The binder, a nanobody, covered a surface of a YdhG-like domain-containing protein from Streptomycetaceae that spanned the N-terminal helix, several strands and the loops beside them. Tyrosines and two adjacent tryptophans made much of this surface aromatic, with serines, a threonine and charged residues among them. All structures and binding outcomes described here were computed, not measured.

Target sequence: MDRVQEYIDAIPPGHRPLFDRVSGLILKEFPQVSVALSYGMPTYRVGKRRLYIGVWWHGVSIYGWGTDRDGGFSARHPTLISGKATIRLRSMDMAAVTDDELRALIRAALTA

Starting nanobody: EVQLVESGGGVVQPGRSLRLSCAASGFTIKDYIMHWVRQAPGKGLEWIGNIFLEDITNYNPSLKSLVTISRDDSTNTLYLQMNSLRAEDTAIYYCARQGELSFGLSDLYWGKGTLVTVSS

Computed backbone of the complex, before any changes:
Amino acid sequence: MDRVQEYIDAIPPGHRPLFDRVSGLILKEFPQVSVALSYGMPTYRVGKRRLYIGVWWHGVSIYGWGTDRDGGFSARHPTLISGKATIRLRSMDMAAVTDDELRALIRAALTA
Amino acid sequence: EVQLVESGGGVVQPGRSLRLSCAASGFTIKDYIMHWVRQAPGKGLEWIGNIFLEDITNYNPSLKSLVTISRDDSTNTLYLQMNSLRAEDTAIYYCARQGELSFGLSDLYWGKGTLVTVSS
Repeated sequence: MDRVQEYIDAIPPGHRPLFDRVSGLILKEFPQVSVALSYGMPTYRVGKRRLYIGVWWHGVSIYGWGTDRDGGFSARHPTLISGKATIRLRSMDMAAVTDDELRALIRAALTA
Repeated sequence: EVQLVESGGGVVQPGRSLRLSCAASGFTIKDYIMHWVRQAPGKGLEWIGNIFLEDITNYNPSLKSLVTISRDDSTNTLYLQMNSLRAEDTAIYYCARQGELSFGLSDLYWGKGTLVTVSS
């Protein structure tokens, strides 16, 4: 049914504002984006491109953007990169990362 | 039903390497986020890392240089490669499958675990 809304409603309060910020920017940049659960997390799909936005105990992770399609995010915030292709954001990182940077990441990841 | 069975544990000398296996049945591991987690004697659960999609891997920053997670889709098996083992790596090692609405370690579907003892 609406499994995405069920997920969002269950997000721990300490992580909800950060999730809402990232999700809101995706929805604003791509109003026709398709949203469904994949791998147990909200997945935002435009054509063949997608981003996974997951909540874990330490914060919000962004997956699926691809190494060359991050809008310069990794170069600006190397300490927020986990593993090969994960951006890991904690609530304390909200002030250090601008909306323009997140929009650049989102556009680079989801534009065909 | 869903089962996860870890193997490859045992006693190993410090500085050596060890590869643990997790045989999965009842589901296809490539369709899920799969985790490795460990619990040292008298300590809480420590997340090691995960793998999903084609090869997205994430690791606990404190363990990042010491471990590698991989999987073999043809045998439905998850692996944990551990290098330069130290006494503090002594623990029960679990593989786990992430379900929906999982926000922490207590929400995973756990295997039975395999004991690794690093002893000089």

Numbering is sequential along each chain and follows no antibody scheme. Residues belong to the binder unless marked as the target's. Each variant was compared with the parent, the best design at that point.

## Variant 1

With p.Leu101Asp made, predicted binding was far poorer. In CDR3, Leu101 had rested against Glu6 and Tyr7 of the target's helix, and the variant could not be placed reliably. Aspartate probably gave up nonpolar contact while bringing a negative charge near target Glu6.

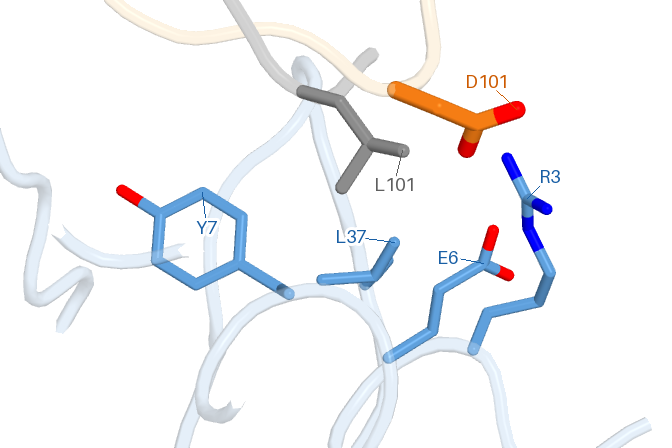
The p.Leu101Asp variant laid onto the parent's pose, with the old side chain gray, the new one orange, and target Arg3, Glu6, Tyr7 and Leu37 blue. Each close-up shows one of several predicted models, with close polar atoms joined by dashes; the discussion ignores those that don't recur across predictions.

## Variant 2

Assessed p.Leu105Phe; the computed verdict was detrimental. Leu105 in CDR3 had lain against target Trp57. No dependable binding geometry emerged with phenylalanine, whose rigid ring may have fitted less easily beside the indole.

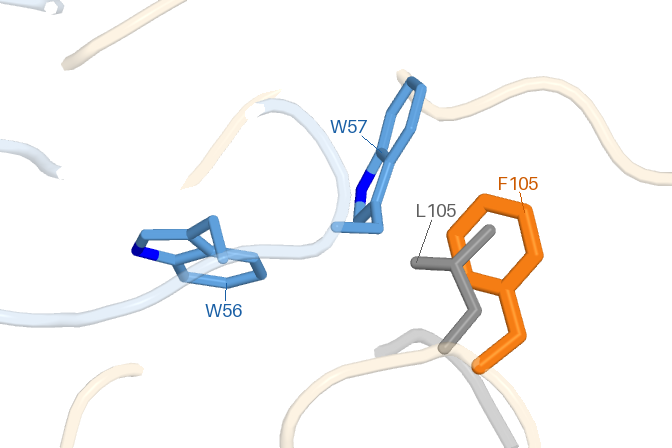
The p.Leu105Phe replacement beside target Trp56 and Trp57.

## Variant 3

With p.Ile56Leu, the binder was predicted to hold the target much as before. Both isomers met target Tyr63 from CDR2, suggesting that the position of the branch mattered little. The parent kept isoleucine.

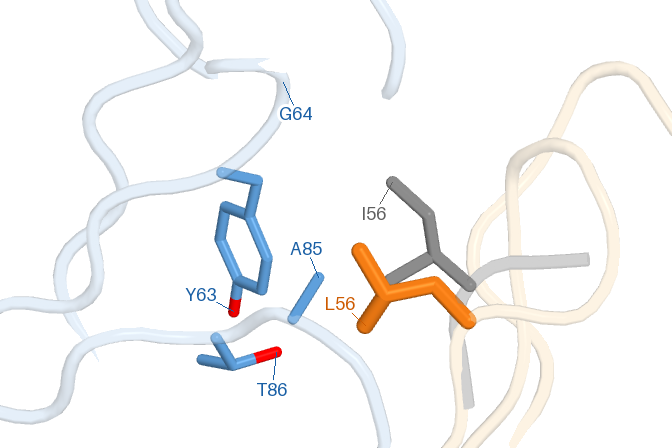
The p.Ile56Leu replacement near target Tyr63, Gly64, Ala85 and Thr86.

## Variant 4

What p.Gln98Ile + p.Glu100Tyr did was sharply reduce predicted binding. In CDR3, Gln98 had contacted target Trp56, and Glu100 had formed a salt bridge with target Arg3. Tyrosine could not supply that charge, but the variant's placement was uncertain and neither replacement could be blamed alone.

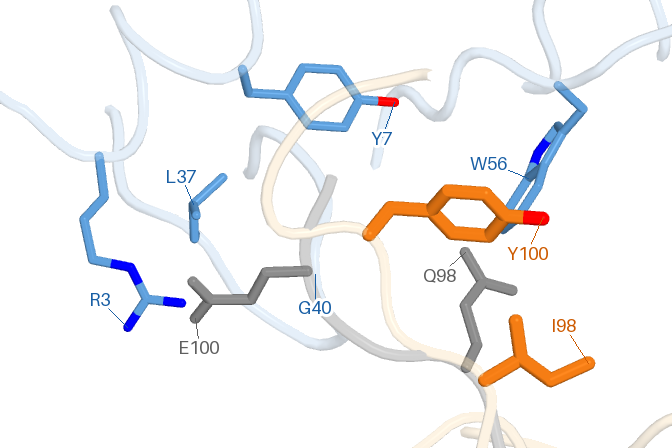
The p.Gln98Ile + p.Glu100Tyr pair with target Arg3, Tyr7, Leu37, Gly40 and Trp56.

## Variant 5

The predicted effect of p.Ser102Tyr went down as strongly unfavorable. Ser102 in CDR3 had only grazed target Val55 and Trp56, and the variant gave no trustworthy complex. Light contact need not mean spare room, and the ring may have crowded the interface or reshaped the loop.

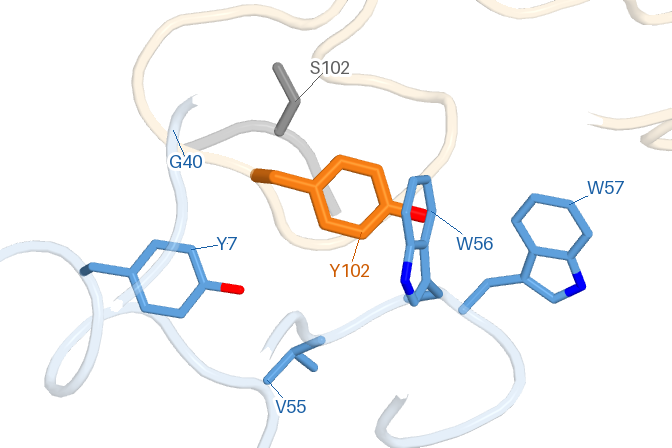
The p.Ser102Tyr replacement among target Tyr7, Gly40, Val55, Trp56 and Trp57.

## Variant 6

The modelled grip of p.Ile33Met + p.Gly104Tyr tightened. In CDR1, Ile33 had touched target Met41, whereas the longer, flexible methionine reached target Trp56 and Tyr63. In CDR3, Gly104 had skimmed target Trp56 and Trp57, while tyrosine settled against target Pro12.

The new packing apparently outweighed the loss of contacts from His35 and Leu108 to target Trp56, though each replacement's share was unresolved. Both were carried into the new parent.

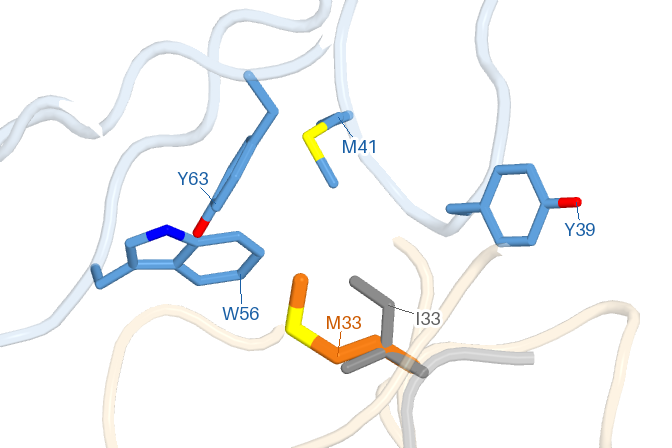
The p.Ile33Met replacement with target Tyr39, Met41, Trp56 and Tyr63.

## Variant 7

Once p.Ile56Thr + p.Phe103His was made, binding was expected to be far poorer. Ile56 had contacted target Tyr63. Phe103 in CDR3 had nestled among target Tyr7, Ala10, Ile11, Pro12 and Val55, with a hydrogen bond between its backbone and that of target Trp57. No reliable complex was obtained. Both replacements put polar groups at nonpolar contacts, so either could have contributed.

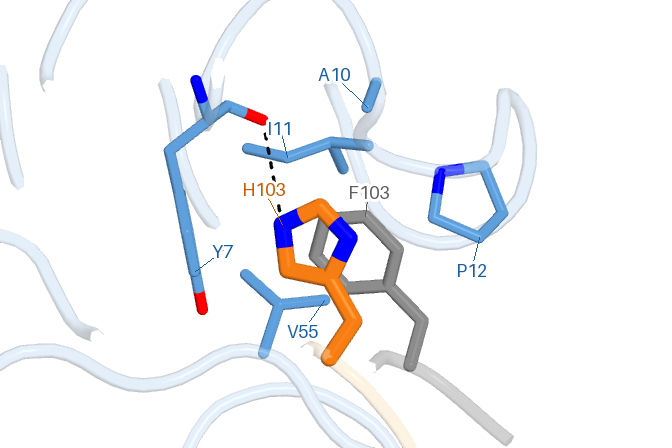
The p.Phe103His replacement among target Tyr7, Ala10, Ile11, Pro12 and Val55.

## Variant 8

Assessed p.Asp55Gly + p.Ser102Val; the prediction was severely detrimental. Asp55 in CDR2 had lain against target Lys84 and formed a salt bridge with it, while glycine made no lasting contact. Val102, like serine, only brushed target Val55 and Trp56. The lost charge pair was the visible change, but an effect of β-branched valine on loop shape could not be excluded.

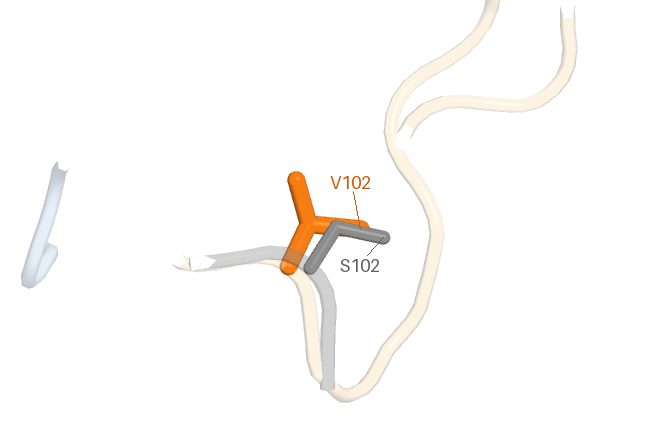
The p.Ser102Val replacement, with no target residue close enough to draw.

## Variant 9

With p.Leu53His, the binder was expected to bind about as avidly as the parent. Leu53 in CDR2 had touched target Tyr39 and Tyr52. Histidine contacted and hydrogen-bonded to target Tyr39 and Arg50, while Met33 gained target Met41 and Phe52 gained target Tyr52. The cost of stripping water from polar groups may have offset these gains. Leucine stayed.

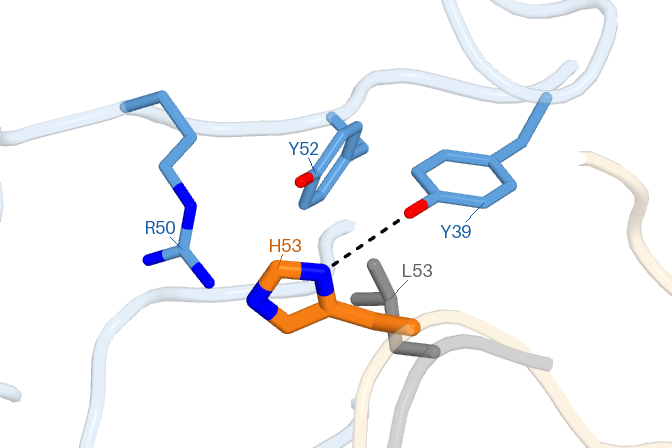
The p.Leu53His replacement beside target Tyr39, Arg50 and Tyr52.

## Variant 10

In essence, p.Leu53Tyr + p.Tyr104Ile reduced predicted binding. Tyr53 kept leucine's partners and added target Arg50, but Ile104 gave up target Pro12 and scarcely reached target Trp57. The salt bridge from Asp55 to target Lys84 also disappeared. This was consistent with a useful role for Tyr104, without isolating it.

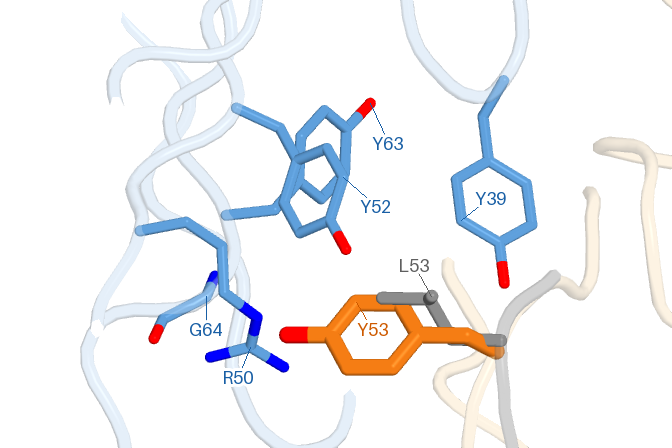
The p.Leu53Tyr replacement with target Tyr39, Arg50, Tyr52, Tyr63 and Gly64.

## Variant 11

For p.Asn58Glu, the computed effect on binding was favorable. Asn58 in CDR2 had touched and hydrogen-bonded to target Thr86. Glutamate bonded to target Ser61, Tyr63 and Ser82 while lying against the latter two and target Thr86. Its extra reach and carboxylate probably suited this cluster of hydroxyls.

The backbones of Lys30 and Thr57 gained hydrogen bonds to target Tyr39 and Thr86, respectively, and Phe52 reached target Tyr52. Gln98 left target Trp56, and Glu100 lost both target Leu37 and its salt bridge with target Arg3. This variant became the parent.

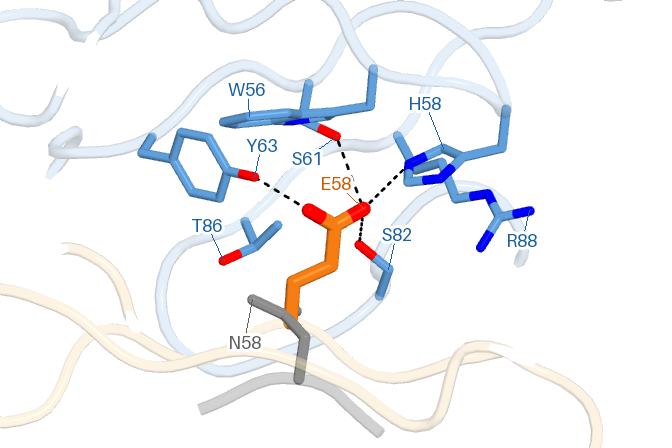
The p.Asn58Glu replacement among target His58, Ser61, Tyr63, Ser82, Thr86 and Arg88.

## Variant 12

The predicted hold of p.Phe103Gly loosened greatly. Phenylalanine had filled the pocket between the target's helix and target Val55, whereas glycine made only glancing contact with target Tyr7 and Trp56 and lost the backbone bond to target Trp57. Other contacts shifted, including a new salt bridge from Glu58 to target Arg88, but apparently none made up for the missing ring.

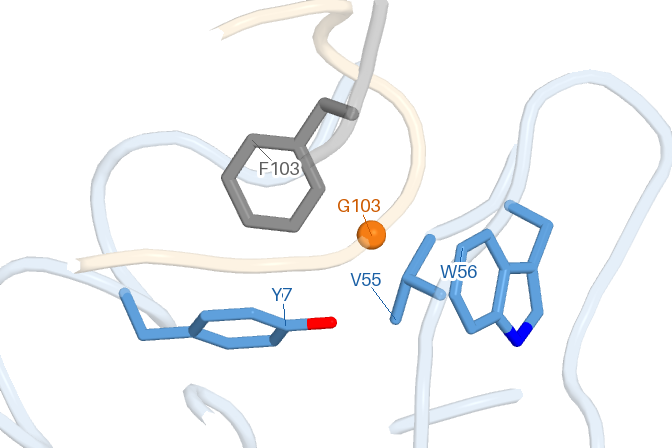
The p.Phe103Gly site, with the old binder laid onto the new pose near target Tyr7, Val55 and Trp56.

## Variant 13

With p.Gln98Phe in place, modelled binding was poorer. Gln98 had been touching target Tyr39, and phenylalanine kept that contact and added target Gly40. Glu58 and Glu100 gained salt bridges with target Arg88 and Arg3, but hydrogen bonds from Lys30, Thr57 and Glu58 to target Tyr39, Thr86 and Ser61, respectively, were lost. The ring may have nudged the binder out of register.

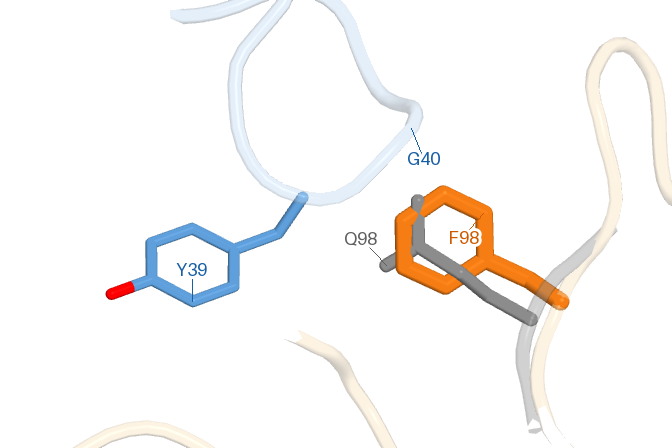
The p.Gln98Phe replacement beside target Tyr39 and Gly40.

## Variant 14

Assessed p.Glu58Tyr; the computed verdict was strongly detrimental. Tyrosine lay against target Ser82, Thr86 and Arg88 and hydrogen-bonded to the arginine, but glutamate's bonds to target Ser61, Tyr63 and Ser82 were gone. Tyr59 also lost its backbone bond to target Ser82. A bulky phenol seemed a poor substitute for a carboxylate that could accept several hydrogen bonds.

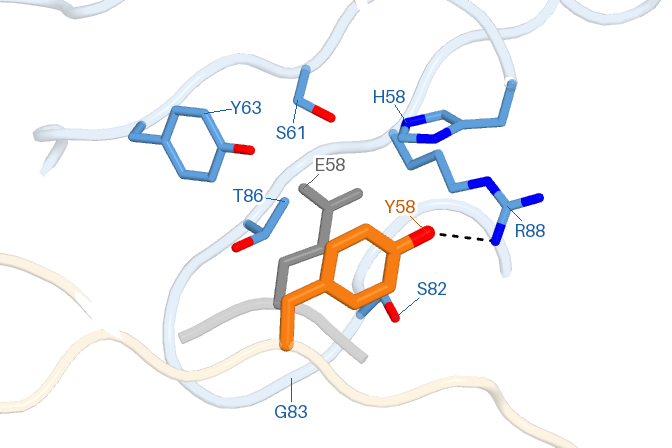
The p.Glu58Tyr replacement among target Ser61, Tyr63, Ser82, Thr86 and Arg88.

## Variant 15

With p.Ile56Ser, the binder was predicted to bind less avidly. Isoleucine had leaned on target Tyr63, while serine only skirted target Tyr63, Lys84, Ala85 and Thr86. Neighbouring Asp55 lost its packing and salt bridge with target Lys84. Since leucine had been tolerated, position 56 appeared to need nonpolar bulk.

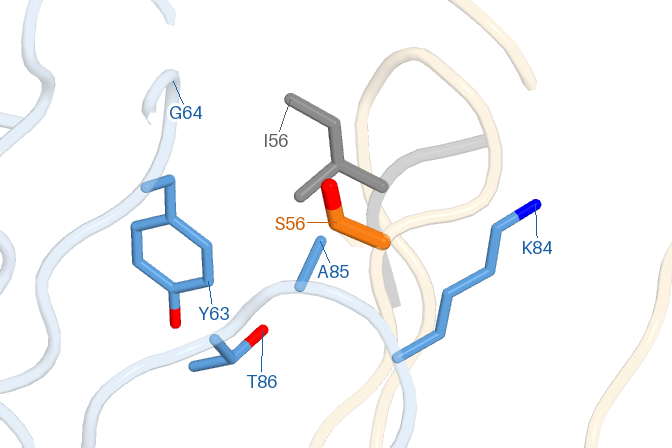
The p.Ile56Ser replacement near target Tyr63, Gly64, Lys84, Ala85 and Thr86.

## Variant 16

What p.Leu101Phe did was boost predicted binding. In the parent, Leu101 contacted only target Tyr7. Phenylalanine spanned target Glu6, Tyr7 and Leu37, and Glu100 regained its salt bridge with target Arg3. Together with the aspartate result, this suggested a preference for broad nonpolar contact against the helix. The variant became the parent.

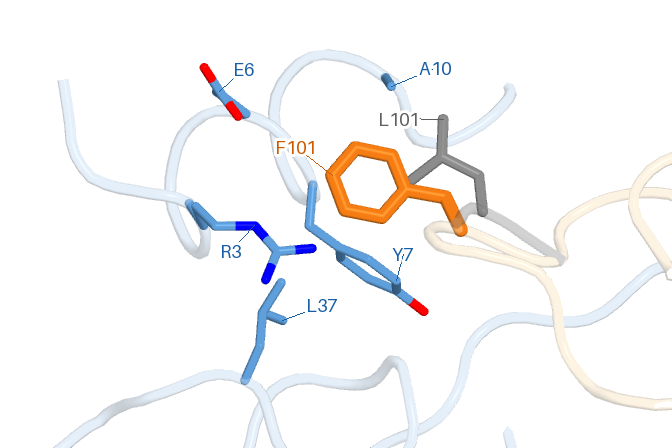
The p.Leu101Phe replacement with target Arg3, Glu6, Tyr7, Ala10 and Leu37.

## Variant 17

The modelled effect of p.Phe52Tyr was noted as strongly unfavorable. Phe52 in CDR2 had sat among target Tyr39, Met41, Tyr52 and Tyr63. Tyrosine retained only target Tyr63 and hydrogen-bonded to target Thr86, while Asn50 lost its bond to target Tyr63. Accommodating the added hydroxyl probably drew the ring out of its aromatic seat.

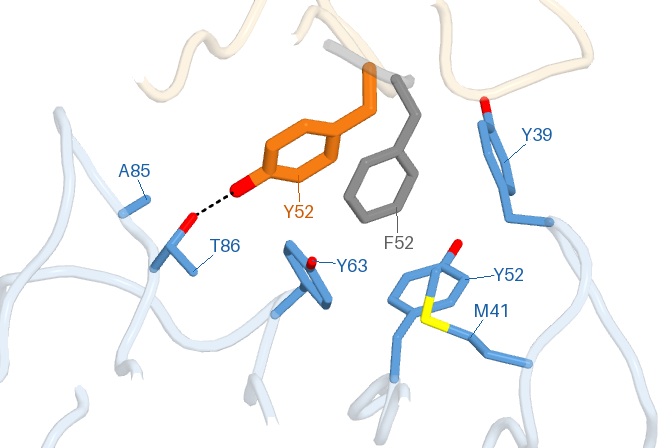
The p.Phe52Tyr replacement among target Tyr39, Met41, Tyr52, Tyr63 and Thr86.

## Variant 18

The computed grip of p.Lys30Gln + p.Phe103Leu slackened greatly. In CDR1, Lys30 had made a backbone hydrogen bond to target Tyr39, which glutamine hardly touched. Leu103 still met target Tyr7, Ala10, Ile11 and Val55, but lost target Pro12 and the backbone bond to target Trp57. An underfilled pocket would agree with the glycine result, although the two replacements were not separated.

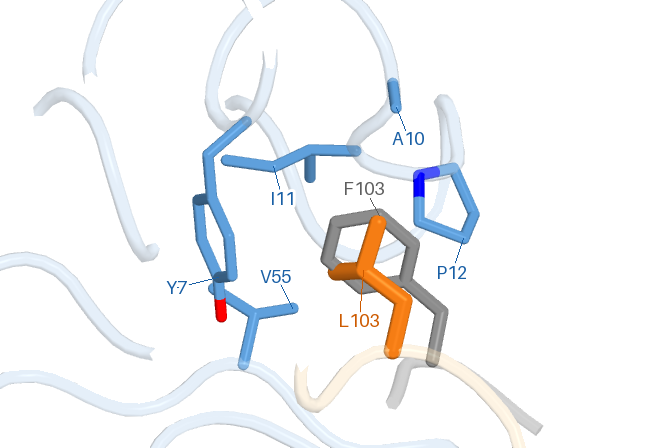
The p.Phe103Leu replacement among target Tyr7, Ala10, Ile11, Pro12 and Val55.

## The best design and the target's preferences

Variant 16 ranked highest, carrying p.Ile33Met + p.Asn58Glu + p.Leu101Phe + p.Gly104Tyr. Its predicted binding was far better than that of the start, and its interface was modelled with confidence.

Final sequence: EVQLVESGGGVVQPGRSLRLSCAASGFTIKDYMMHWVRQAPGKGLEWIGNIFLEDITEYNPSLKSLVTISRDDSTNTLYLQMNSLRAEDTAIYYCARQGEFSFYLSDLYWGKGTLVTVSS

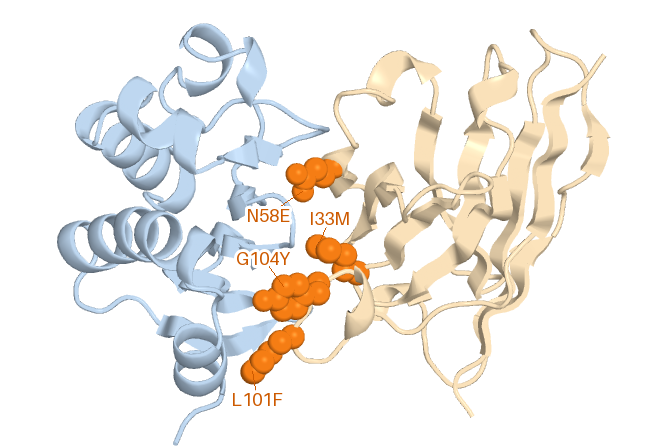
The whole final complex, with the target pale blue, the binder pale orange and the side chains that differ from the start as orange spheres.

The predictions favored phenylalanine at three binder positions: 103 in the pocket beside the target's helix, 101 against the helix itself, and 52 among the target's tyrosines and Met41. They also favored glutamate at 58, facing the hydroxyls of target Ser61, Tyr63 and Ser82.

Around this core, they preferred isoleucine or leucine at 56 against target Tyr63, leucine at 105 against target Trp57, and small serine at 102. Met33 and Tyr104 were favored as a pair, and the evidence for Asp55 opposite target Lys84 was suggestive but not isolated. Position 53 accepted leucine or histidine.

The predictions argued against aspartate at 101, removing the ring at 103, tyrosine at 52, 58 or 102, phenylalanine at 98 or 105, and a small polar residue at 56. A new salt bridge or hydrogen bond did not reliably improve predicted binding, especially when the aromatic packing or the bonds around Glu58 were disturbed.